# Nanobody mutations at the XisI interface

The target was the XisI protein from Phaeodactylibacter.

Target sequence: MDKIARYSHYITTLLNRYAQEPVANQEGVGYQVVYDLKSHHYLLLRLGWTEDAYIHYCTIHLDIIDEKIWLQQNNSDLLIADELVGMGVDRNDIIMGTDPAYIRNPSDFAAA

Starting nanobody, numbered sequentially along the chain rather than by an antibody scheme: QVQLQESGGGLVQAGGSLRLSCAASGRTDYIYEMGWYRQAPGKERELVATILVGGSTNYADSVRGRFTIARDNAKNTVYLQMNSLNPEDTAVYYCNAKQFSLDSPEDYEYWGQGTQVTVSS

A model of the two together, with the target as the first chain:
Amino acid sequence: MDKIARYSHYITTLLNRYAQEPVANQEGVGYQVVYDLKSHHYLLLRLGWTEDAYIHYCTIHLDIIDEKIWLQQNNSDLLIADELVGMGVDRNDIIMGTDPAYIRNPSDFAAA
Amino acid sequence: QVQLQESGGGLVQAGGSLRLSCAASGRTDYIYEMGWYRQAPGKERELVATILVGGSTNYADSVRGRFTIARDNAKNTVYLQMNSLNPEDTAVYYCNAKQFSLDSPEDYEYWGQGTQVTVSS
């Protein structure tokens, strides 16, 4: 398998696995995965009705951009970068999307 | 290509504790999840606990708070600490491992031979 296909498989394996975890005592709230396999957007959403409020938010958002995995959102205590490295992702292929460009990759900053 | 060897099962009184171990050997690169399943007589095999290579854990509701899964990645070994055991925990406990293939989207899955845990009342 090529690199992007391997990374996509690792990401979907991780997010599918997290989506199977129970939401403690919130019958109306669940996890939902949403994947765009062509443009490489990978989302884990949490949504539904609690006792008296509707919730809908992105728990995890990963993108593959230029053969690198961008952690665009992590509202969980899951150590996603560590999981991906353990699965076989090159640590240099993981980008913290919430960091400013000059921290992540100063040479890429010049292209903006 | 991966062999799983369980140990630590046995007979224990209700309220007691046991610690299971499972060592993976062979071609262990890209094992991304290890865990424990159990099967009581007349029942289907069920998840007990799993742990991802990065440390993330998942537990069945029936064992949450009583069992703790841990792994040693350097030794490719997973442990299950079982506390506050009750007779309903009596089962054969199977080690499981899941491994990525570099050549195919189909993962490999391996099972141990199982170890008996018996909890007397």
């Amino acid at each position: 398998m090529d690199k992007i296909a391997r990374y996509s498989h690792y990401i979907t394996t991780l997010l599918n696995r997290y989506a199977q975890e129970p939401v403690a005592n919130q019958e109306g709230v669940g996890y939902q995965v949403v994947y765009d396999l062509k443009s490489h957007h990978y989302l884990l959403l949490r949504l539904g009705w609690t006792e008296d409020a509707y919730i809908h938010y992105c728990t995890i958002h990963l993108d593959i951009i230029d053969e690198k995995i961008w952690l665009q959102q992590n509202n969980s205590d899951l150590l996603i970068a560590d999981e991906l490295v353990g699965m076989g992702v090159d640590r240099n292929d993981i980008i913290m999307g919430t960091d400013p460009a000059y921290i992540r990759n100063p040479s890429d900053f010049a292209a903006a | 290509q991966v062999q799983l060897q369980e140990s630590g099962g046995g007979l224990v009184q209700a309220g007691g504790s046991l610690r299971l171990s499972c060592a993976a050997s062979g071609r262990t690169d890209y094992i991304y999840e290890m865990g424990w399943y159990r099967q009581a007589p007349g029942k289907e095999r069920e998840l007990v606990a799993t742990i991802l290579v990065g440390g993330s854990t998942n537990y069945a509701d029936s064992v949450r708070g009583r069992f703790t899964i841990a792994r040693d990645n350097a030794k490719n070994t997973v442990y299950l600490q079982m506390n506050s055991l009750n007779p309903e925990d009596t089962a054969v406990y199977y080690c499981n491992a899941k491994q990525f293939s570099l050549d195919s989207p189909e993962d490999y899955e391996y099972w141990g031979q199982g170890t008996q845990v018996t909890v007397s009342s």

None of these binders was made or assayed; the structures and binding effects are all predictions.

## The patch around target M87 and its flanking loops

The first variant changed the binder's Y to Q at position 32 in CDR1 and F to L at position 100 in CDR3, and was predicted to bind more weakly than its parent, the starting design. Both rings had rested on target T13 and M87, with F100 also reaching H9 and Y10. Without them the nanobody adopted a different pose, against target L78 and L79, where Q32 hydrogen-bonded to E83 and the L79 backbone. One or both rings probably helped set the original orientation.

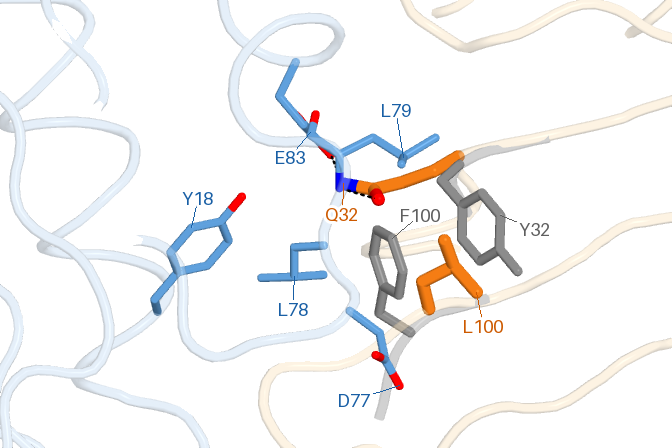
Y to Q at position 32 and F to L at position 100, with the old binder laid onto the new pose, old side chains gray, new ones orange, and target L78, L79 and E83 blue. The close-ups each come from a single predicted structure, whose polar contacts are dashed; some don't hold up in repeat predictions, and the text doesn't count them.

Mutating Y to L at position 30 in CDR1 and V to I at position 53 in CDR2 was predicted to impair binding. Binder Y30 had leaned on target G88, whereas leucine only grazed M87. I53 kept valine's contacts with target G86 and M87, so its extra carbon found no new partner.

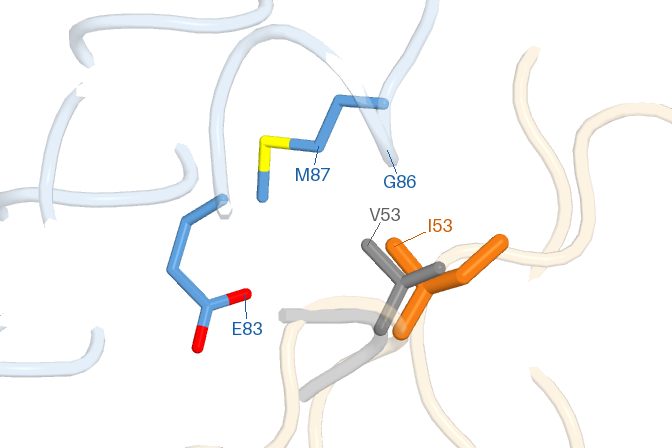
V to I at position 53, beside target E83, G86 and M87.

In CDR3, D to E at position 103 with Y to L at position 108 was computed to be unfavorable. Binder D103 had only brushed target M1, and neither Y108 nor the replacements held a stable contact. Over in CDR2, the G55 backbone lost its hydrogen bond to target E83, suggesting an indirect effect.

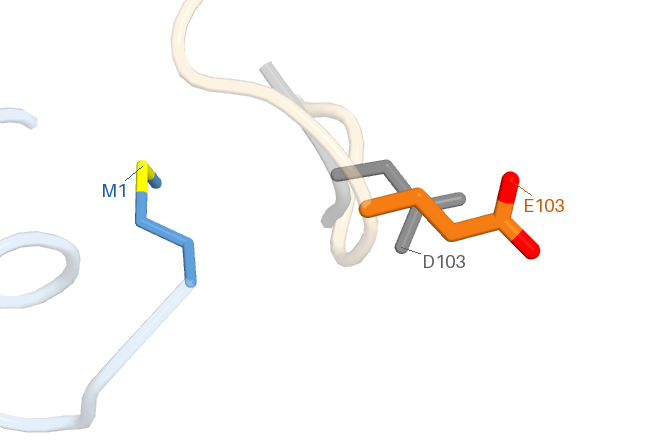
D to E at position 103, with target M1.

Predicted binding was much weaker with Y to N at position 32 and E to D at position 33, both in CDR1. In the parent, Y32 covered target T13 and M87 while E33 formed a salt bridge with target R17. The variant could not be placed reliably, perhaps because the shorter side chains fell short of those partners.

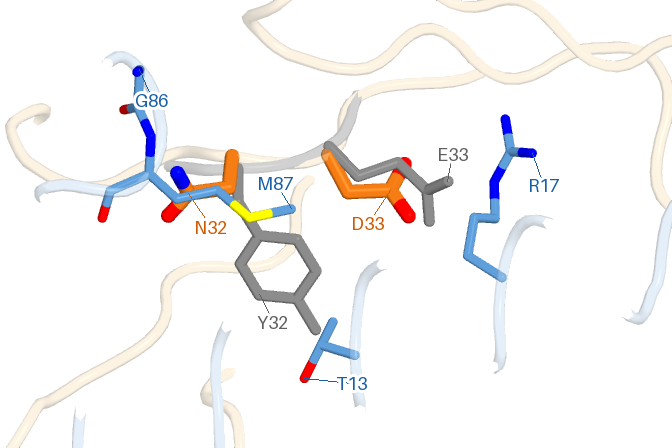
Y to N at position 32 and E to D at position 33, overlaid on the parent's pose near target T13, R17 and M87.

Combining S to T at position 56 in CDR2 with F to Y at position 100 was predicted to diminish binding sharply. Binder S56 had hydrogen-bonded to target E83, and F100 had sat among target H9, Y10, T13 and M87. No dependable pose emerged. An added methyl or hydroxyl can crowd a snug site, but either mutation could have been responsible.

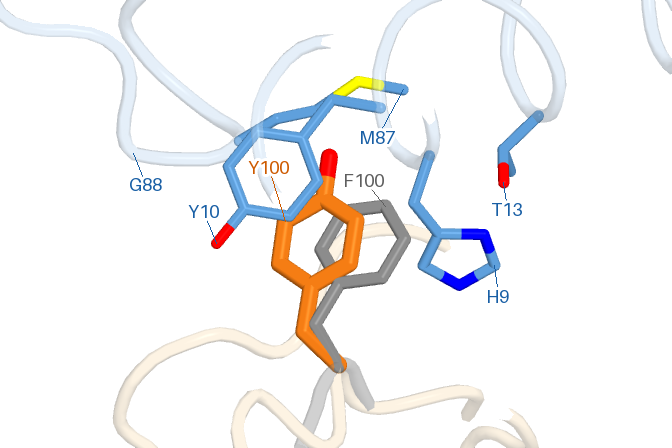
F to Y at position 100, overlaid on the parent's pose among target H9, Y10, T13 and M87.

## The CDR2 turn and the CDR3 tip

A variant with G to E at position 55 in CDR2 and S to A at position 104 in CDR3 was predicted to bind far more weakly. The binder's G55 backbone had bonded to target E83, while S104 scarcely met target M1. The new arrangement was uncertain, though a carboxylate introduced beside E83 would plausibly be repelled.

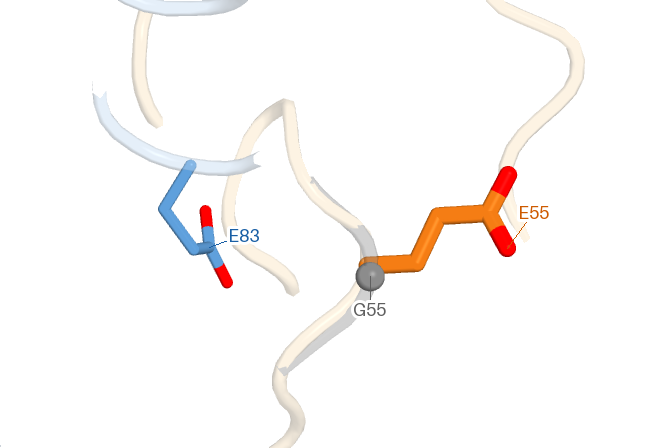
G to E at position 55, with target E83.

Changing S to N at position 56 and S to I at position 104 was computed to be unfavorable. Binder N56 kept the backbone bond to target E83, reached L78, and exchanged serine's side-chain bond to E83 for bonds to Y18 and the L79 backbone. I104 remained marginal at target M1. These contacts did not readily explain the decline.

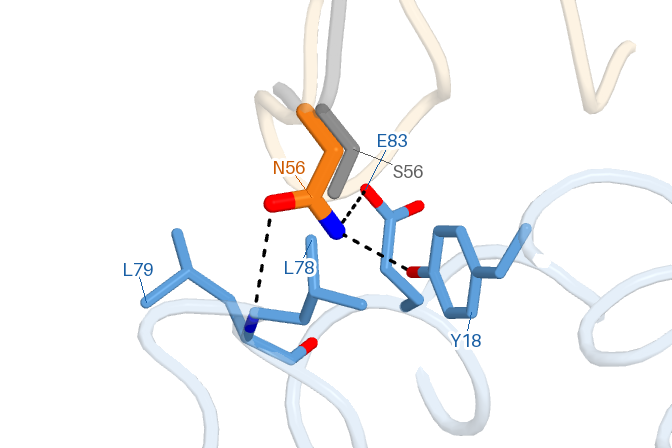
S to N at position 56, among target Y18, L78, L79 and E83.

The CDR3 pair of L to E at position 102 and S to T at position 104 was predicted to improve binding, and this variant became the parent. Binder L102 had shared a backbone hydrogen bond with target M1, whereas E102 and T104 only skimmed that residue, leaving the gain unexplained. A charged side chain may simply have suited this edge better than leucine.

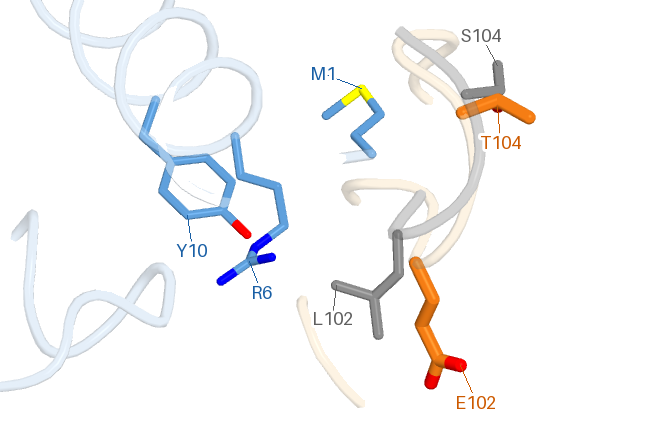
L to E at position 102 and S to T at position 104, near target M1, R6 and Y10.

Within CDR2, G to I at position 54 and N to D at position 58 were predicted to impair binding severely. The parent's G54 backbone bonded to target E83, and N58 lay against target E21. The variant had no trustworthy pose. A branched residue could have strained the turn, and aspartate could have been repelled by E21.

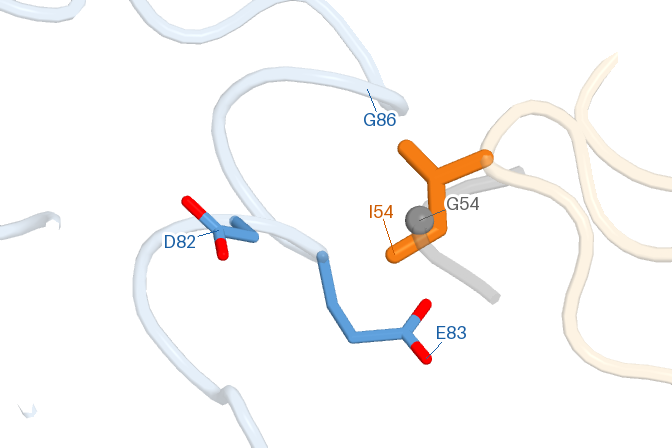
G to I at position 54, beside target D82, E83 and G86.

Predicted binding was also far weaker after L to K at position 52 and S to D at position 56 in CDR2, plus P to L at position 105 in CDR3. Binder L52 had lain across target R17 and E83, S56 had bonded to E83 and the L79 backbone, and P105 had met M1 and H9. With no reliable placement, charge conflict was only a possibility: lysine near target R17, or aspartate near E83.

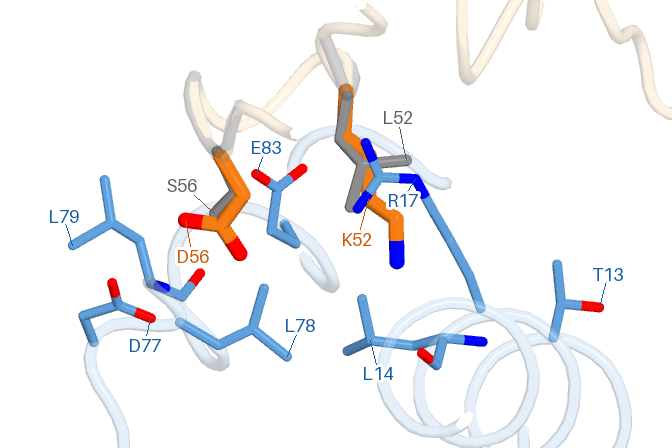
S to D at position 56 and L to K at position 52, overlaid on the parent's pose near target R17, D77 and E83.

## The target's helical face

Mutating F to L at position 100 and P to L at position 105 was predicted to diminish binding. Binder L100 retained target Y10, T13 and M87 but no longer reached H9, and L105 touched H9 without proline's backbone bond. Elsewhere, binder L52 and V53 slipped off target R17 and M87, respectively, and binder K98 came near the likewise positive R17. The fit seemed to have loosened beyond the mutated sites.

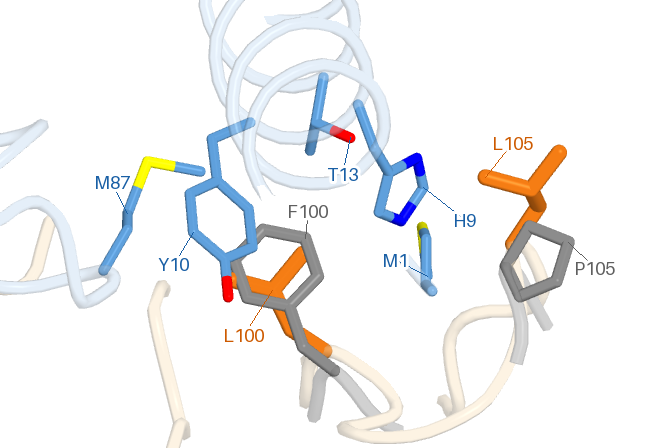
F to L at position 100 and P to L at position 105, with target M1, H9, Y10, T13 and M87.

With Y to F at position 30 and G to A at position 55, the nanobody was predicted to bind more weakly. Either ring at position 30 made only glancing contact with target M87, and A55 preserved the backbone bond to target E83. The contacts offered no reason, although the turn may prefer glycine's flexibility.

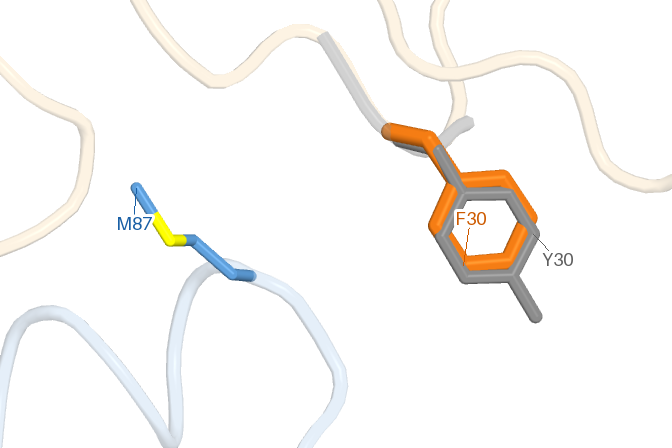
Y to F at position 30, near target M87.

In CDR3, F to P at position 100 with E to D at position 109 was computed to be strongly unfavorable. Binder E109 had no lasting target contact, whereas F100 had filled the site between target H9, Y10, T13 and M87. Proline removed that ring and constrained the backbone, which may explain why no convincing pose was found.

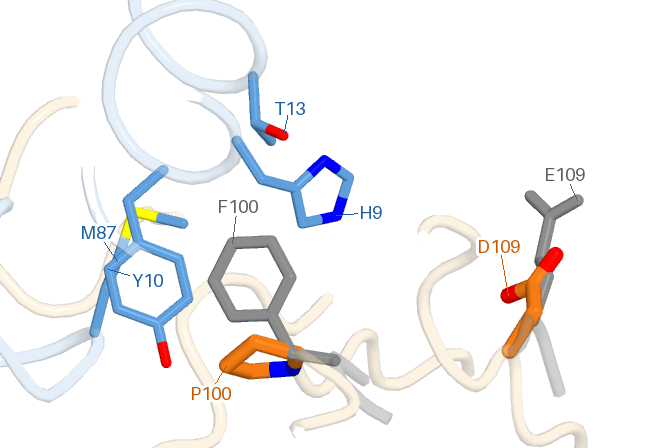
F to P at position 100 and E to D at position 109, with target H9, Y10, T13 and M87.

Introducing Y to K at position 32 and G to R at position 54 was predicted to impair binding greatly. The binder's placement became uncertain. Lysine was probably a poor substitute for a ring against target T13 and M87, and arginine may have distorted the turn where G54 had bonded to target E83, despite their complementary charges.

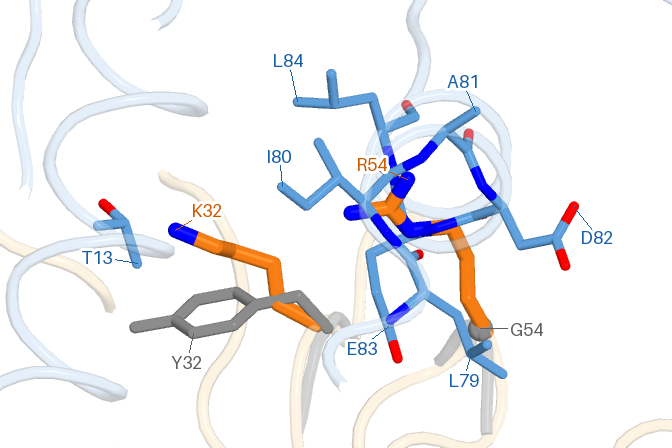
G to R at position 54 and Y to K at position 32, overlaid on the parent's pose near target T13, D82 and E83.

Together, Y to F at position 32, S to R at position 56 and N to F at position 58 were predicted to boost binding greatly, and all were carried forward. Binder F32 held target T13 and M87 without the hydroxyl. R56 gave up serine's bonds to the target's L79 backbone and, through its side chain, to E83, but kept its own backbone bond to E83. It also stretched along target Y18 and L78 to form a salt bridge with D77.

Binder F58 covered target R17 as well as E21, while L52 lost contact with R17. A long cation reaching an acidic loop and a ring lying on the aliphatic stems of charged residues both made chemical sense, though no mutation was tried alone.

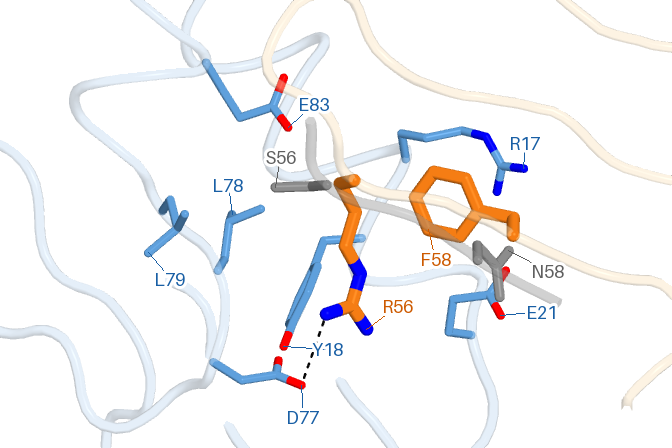
S to R at position 56 and N to F at position 58, with target R17, Y18, E21, D77 and L78.

## The rims near target H9 and D77

Against this new parent, predicted binding was much weaker with Y to P at position 30, E to D at position 102 and D to Q at position 107. Binder position 30 stayed peripheral. In CDR3, D102 lacked the backbone bond to target M1 that E102 made in this parent, and Q107 lost aspartate's hydrogen bond to target H9. Binder T50 also lost its bond to target R17. New packing of binder F32 against target L14 and R17, and of L52 against R17, apparently did not compensate.

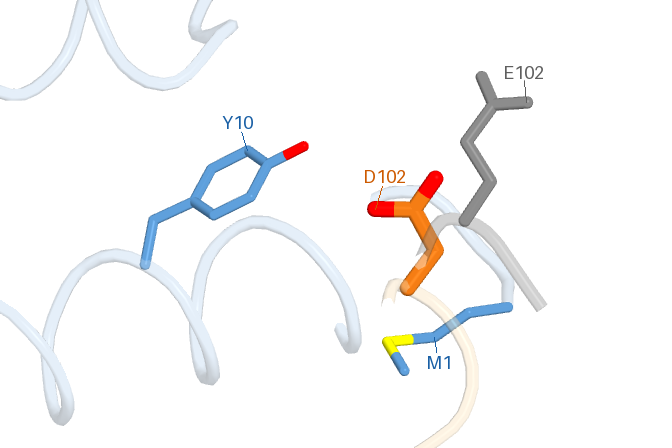
E to D at position 102, near target M1 and Y10.

A variant with T to A at position 57 in CDR2 and P to T at position 105 was predicted to bind more tightly and became the parent. Binder position 57 had no consistent target contact either way. P105 had by now been touching only target M1, whereas T105 also lay against H9 and restored the backbone hydrogen bond to it. Releasing proline's constraint may have let the loop settle, although A57 could have contributed indirectly.

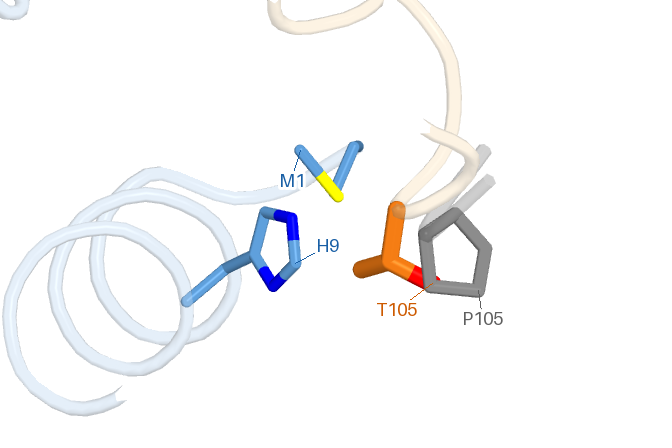
P to T at position 105, beside target M1 and H9.

Changing R to I at position 56 and D to E at position 103 was computed to be highly unfavorable. Binder I56 retained contact with target L78 and the backbone bond to E83, but could not replace the salt bridge to D77, a likely cost. E103 hardly engaged target M1, much like D103. Binder F32 also came off target M87, and T105 lost its bond to H9.

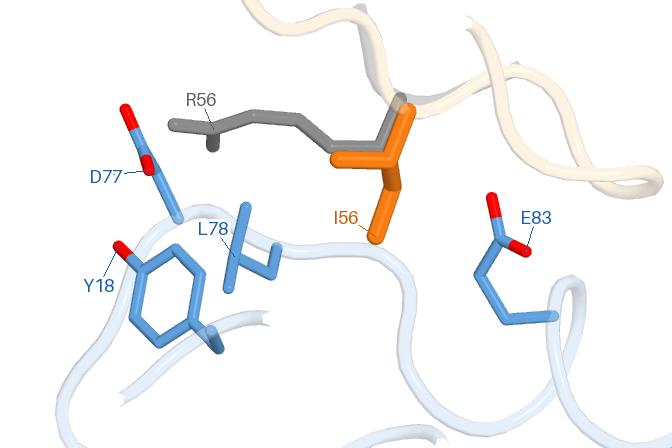
R to I at position 56, among target Y18, D77, L78 and E83.

Pairing F to W at position 100 with D to E at position 103 was predicted to diminish binding substantially. The larger ring reached target M1 and R6 and hydrogen-bonded to H9, but left T13 and M87. Binder E103 had no stable partner, and T105 lost its hold on target H9. Although binder E102 gained a salt bridge to target R6, the new contacts seemed a poor exchange for the old.

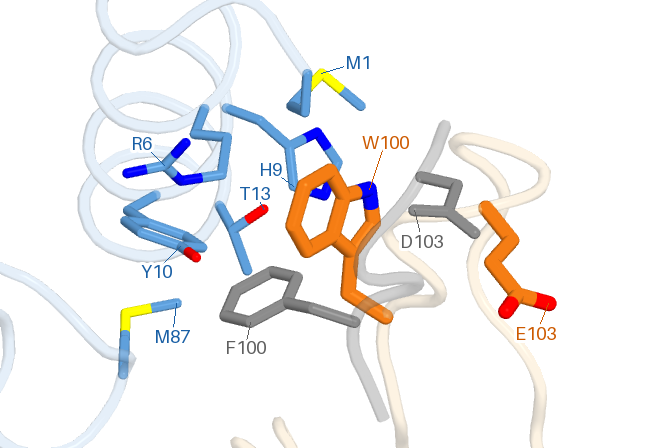
F to W at position 100 and D to E at position 103, with target M1, R6, H9, Y10, T13 and M87.

## The interface as a whole

The best design combined F32, R56, A57, F58, E102, T104 and T105. It was predicted to bind far more tightly than the starting nanobody, with a confidently modelled interface.

Final sequence: QVQLQESGGGLVQAGGSLRLSCAASGRTDYIFEMGWYRQAPGKERELVATILVGGRAFYADSVRGRFTIARDNAKNTVYLQMNSLNPEDTAVYYCNAKQFSEDTTEDYEYWGQGTQVTVSS

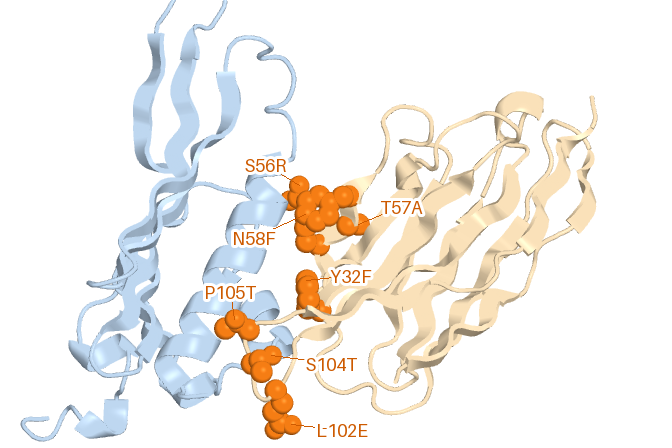
The final complex, with the target pale blue, the binder pale orange and side chains that differ from the start as orange spheres.

The predictions favored a binder with aromatic rings at positions 32 and 100 over target T13 and M87, and V53 alongside. Phenylalanine suited both sites, and every variant replacing F100 fared worse, though each carried another mutation. Around target R17, they favored E33 for a salt bridge, T50 for a hydrogen bond and F58 for packing. The acidic stretch from target D77 to E83 was best met by binder L52, glycines at 54 and 55 offering backbone bonds, and a long, positive R56. At target H9, the preferred partners were the small, polar T105 and D107.

With the caution that mutations always came in groups, the predictions argued against nonaromatic residues at binder position 32, a shorter acid at 33, side chains at 54 or 55, acids in CDR2 facing target E21 or E83, and anything larger or smaller than phenylalanine at 100.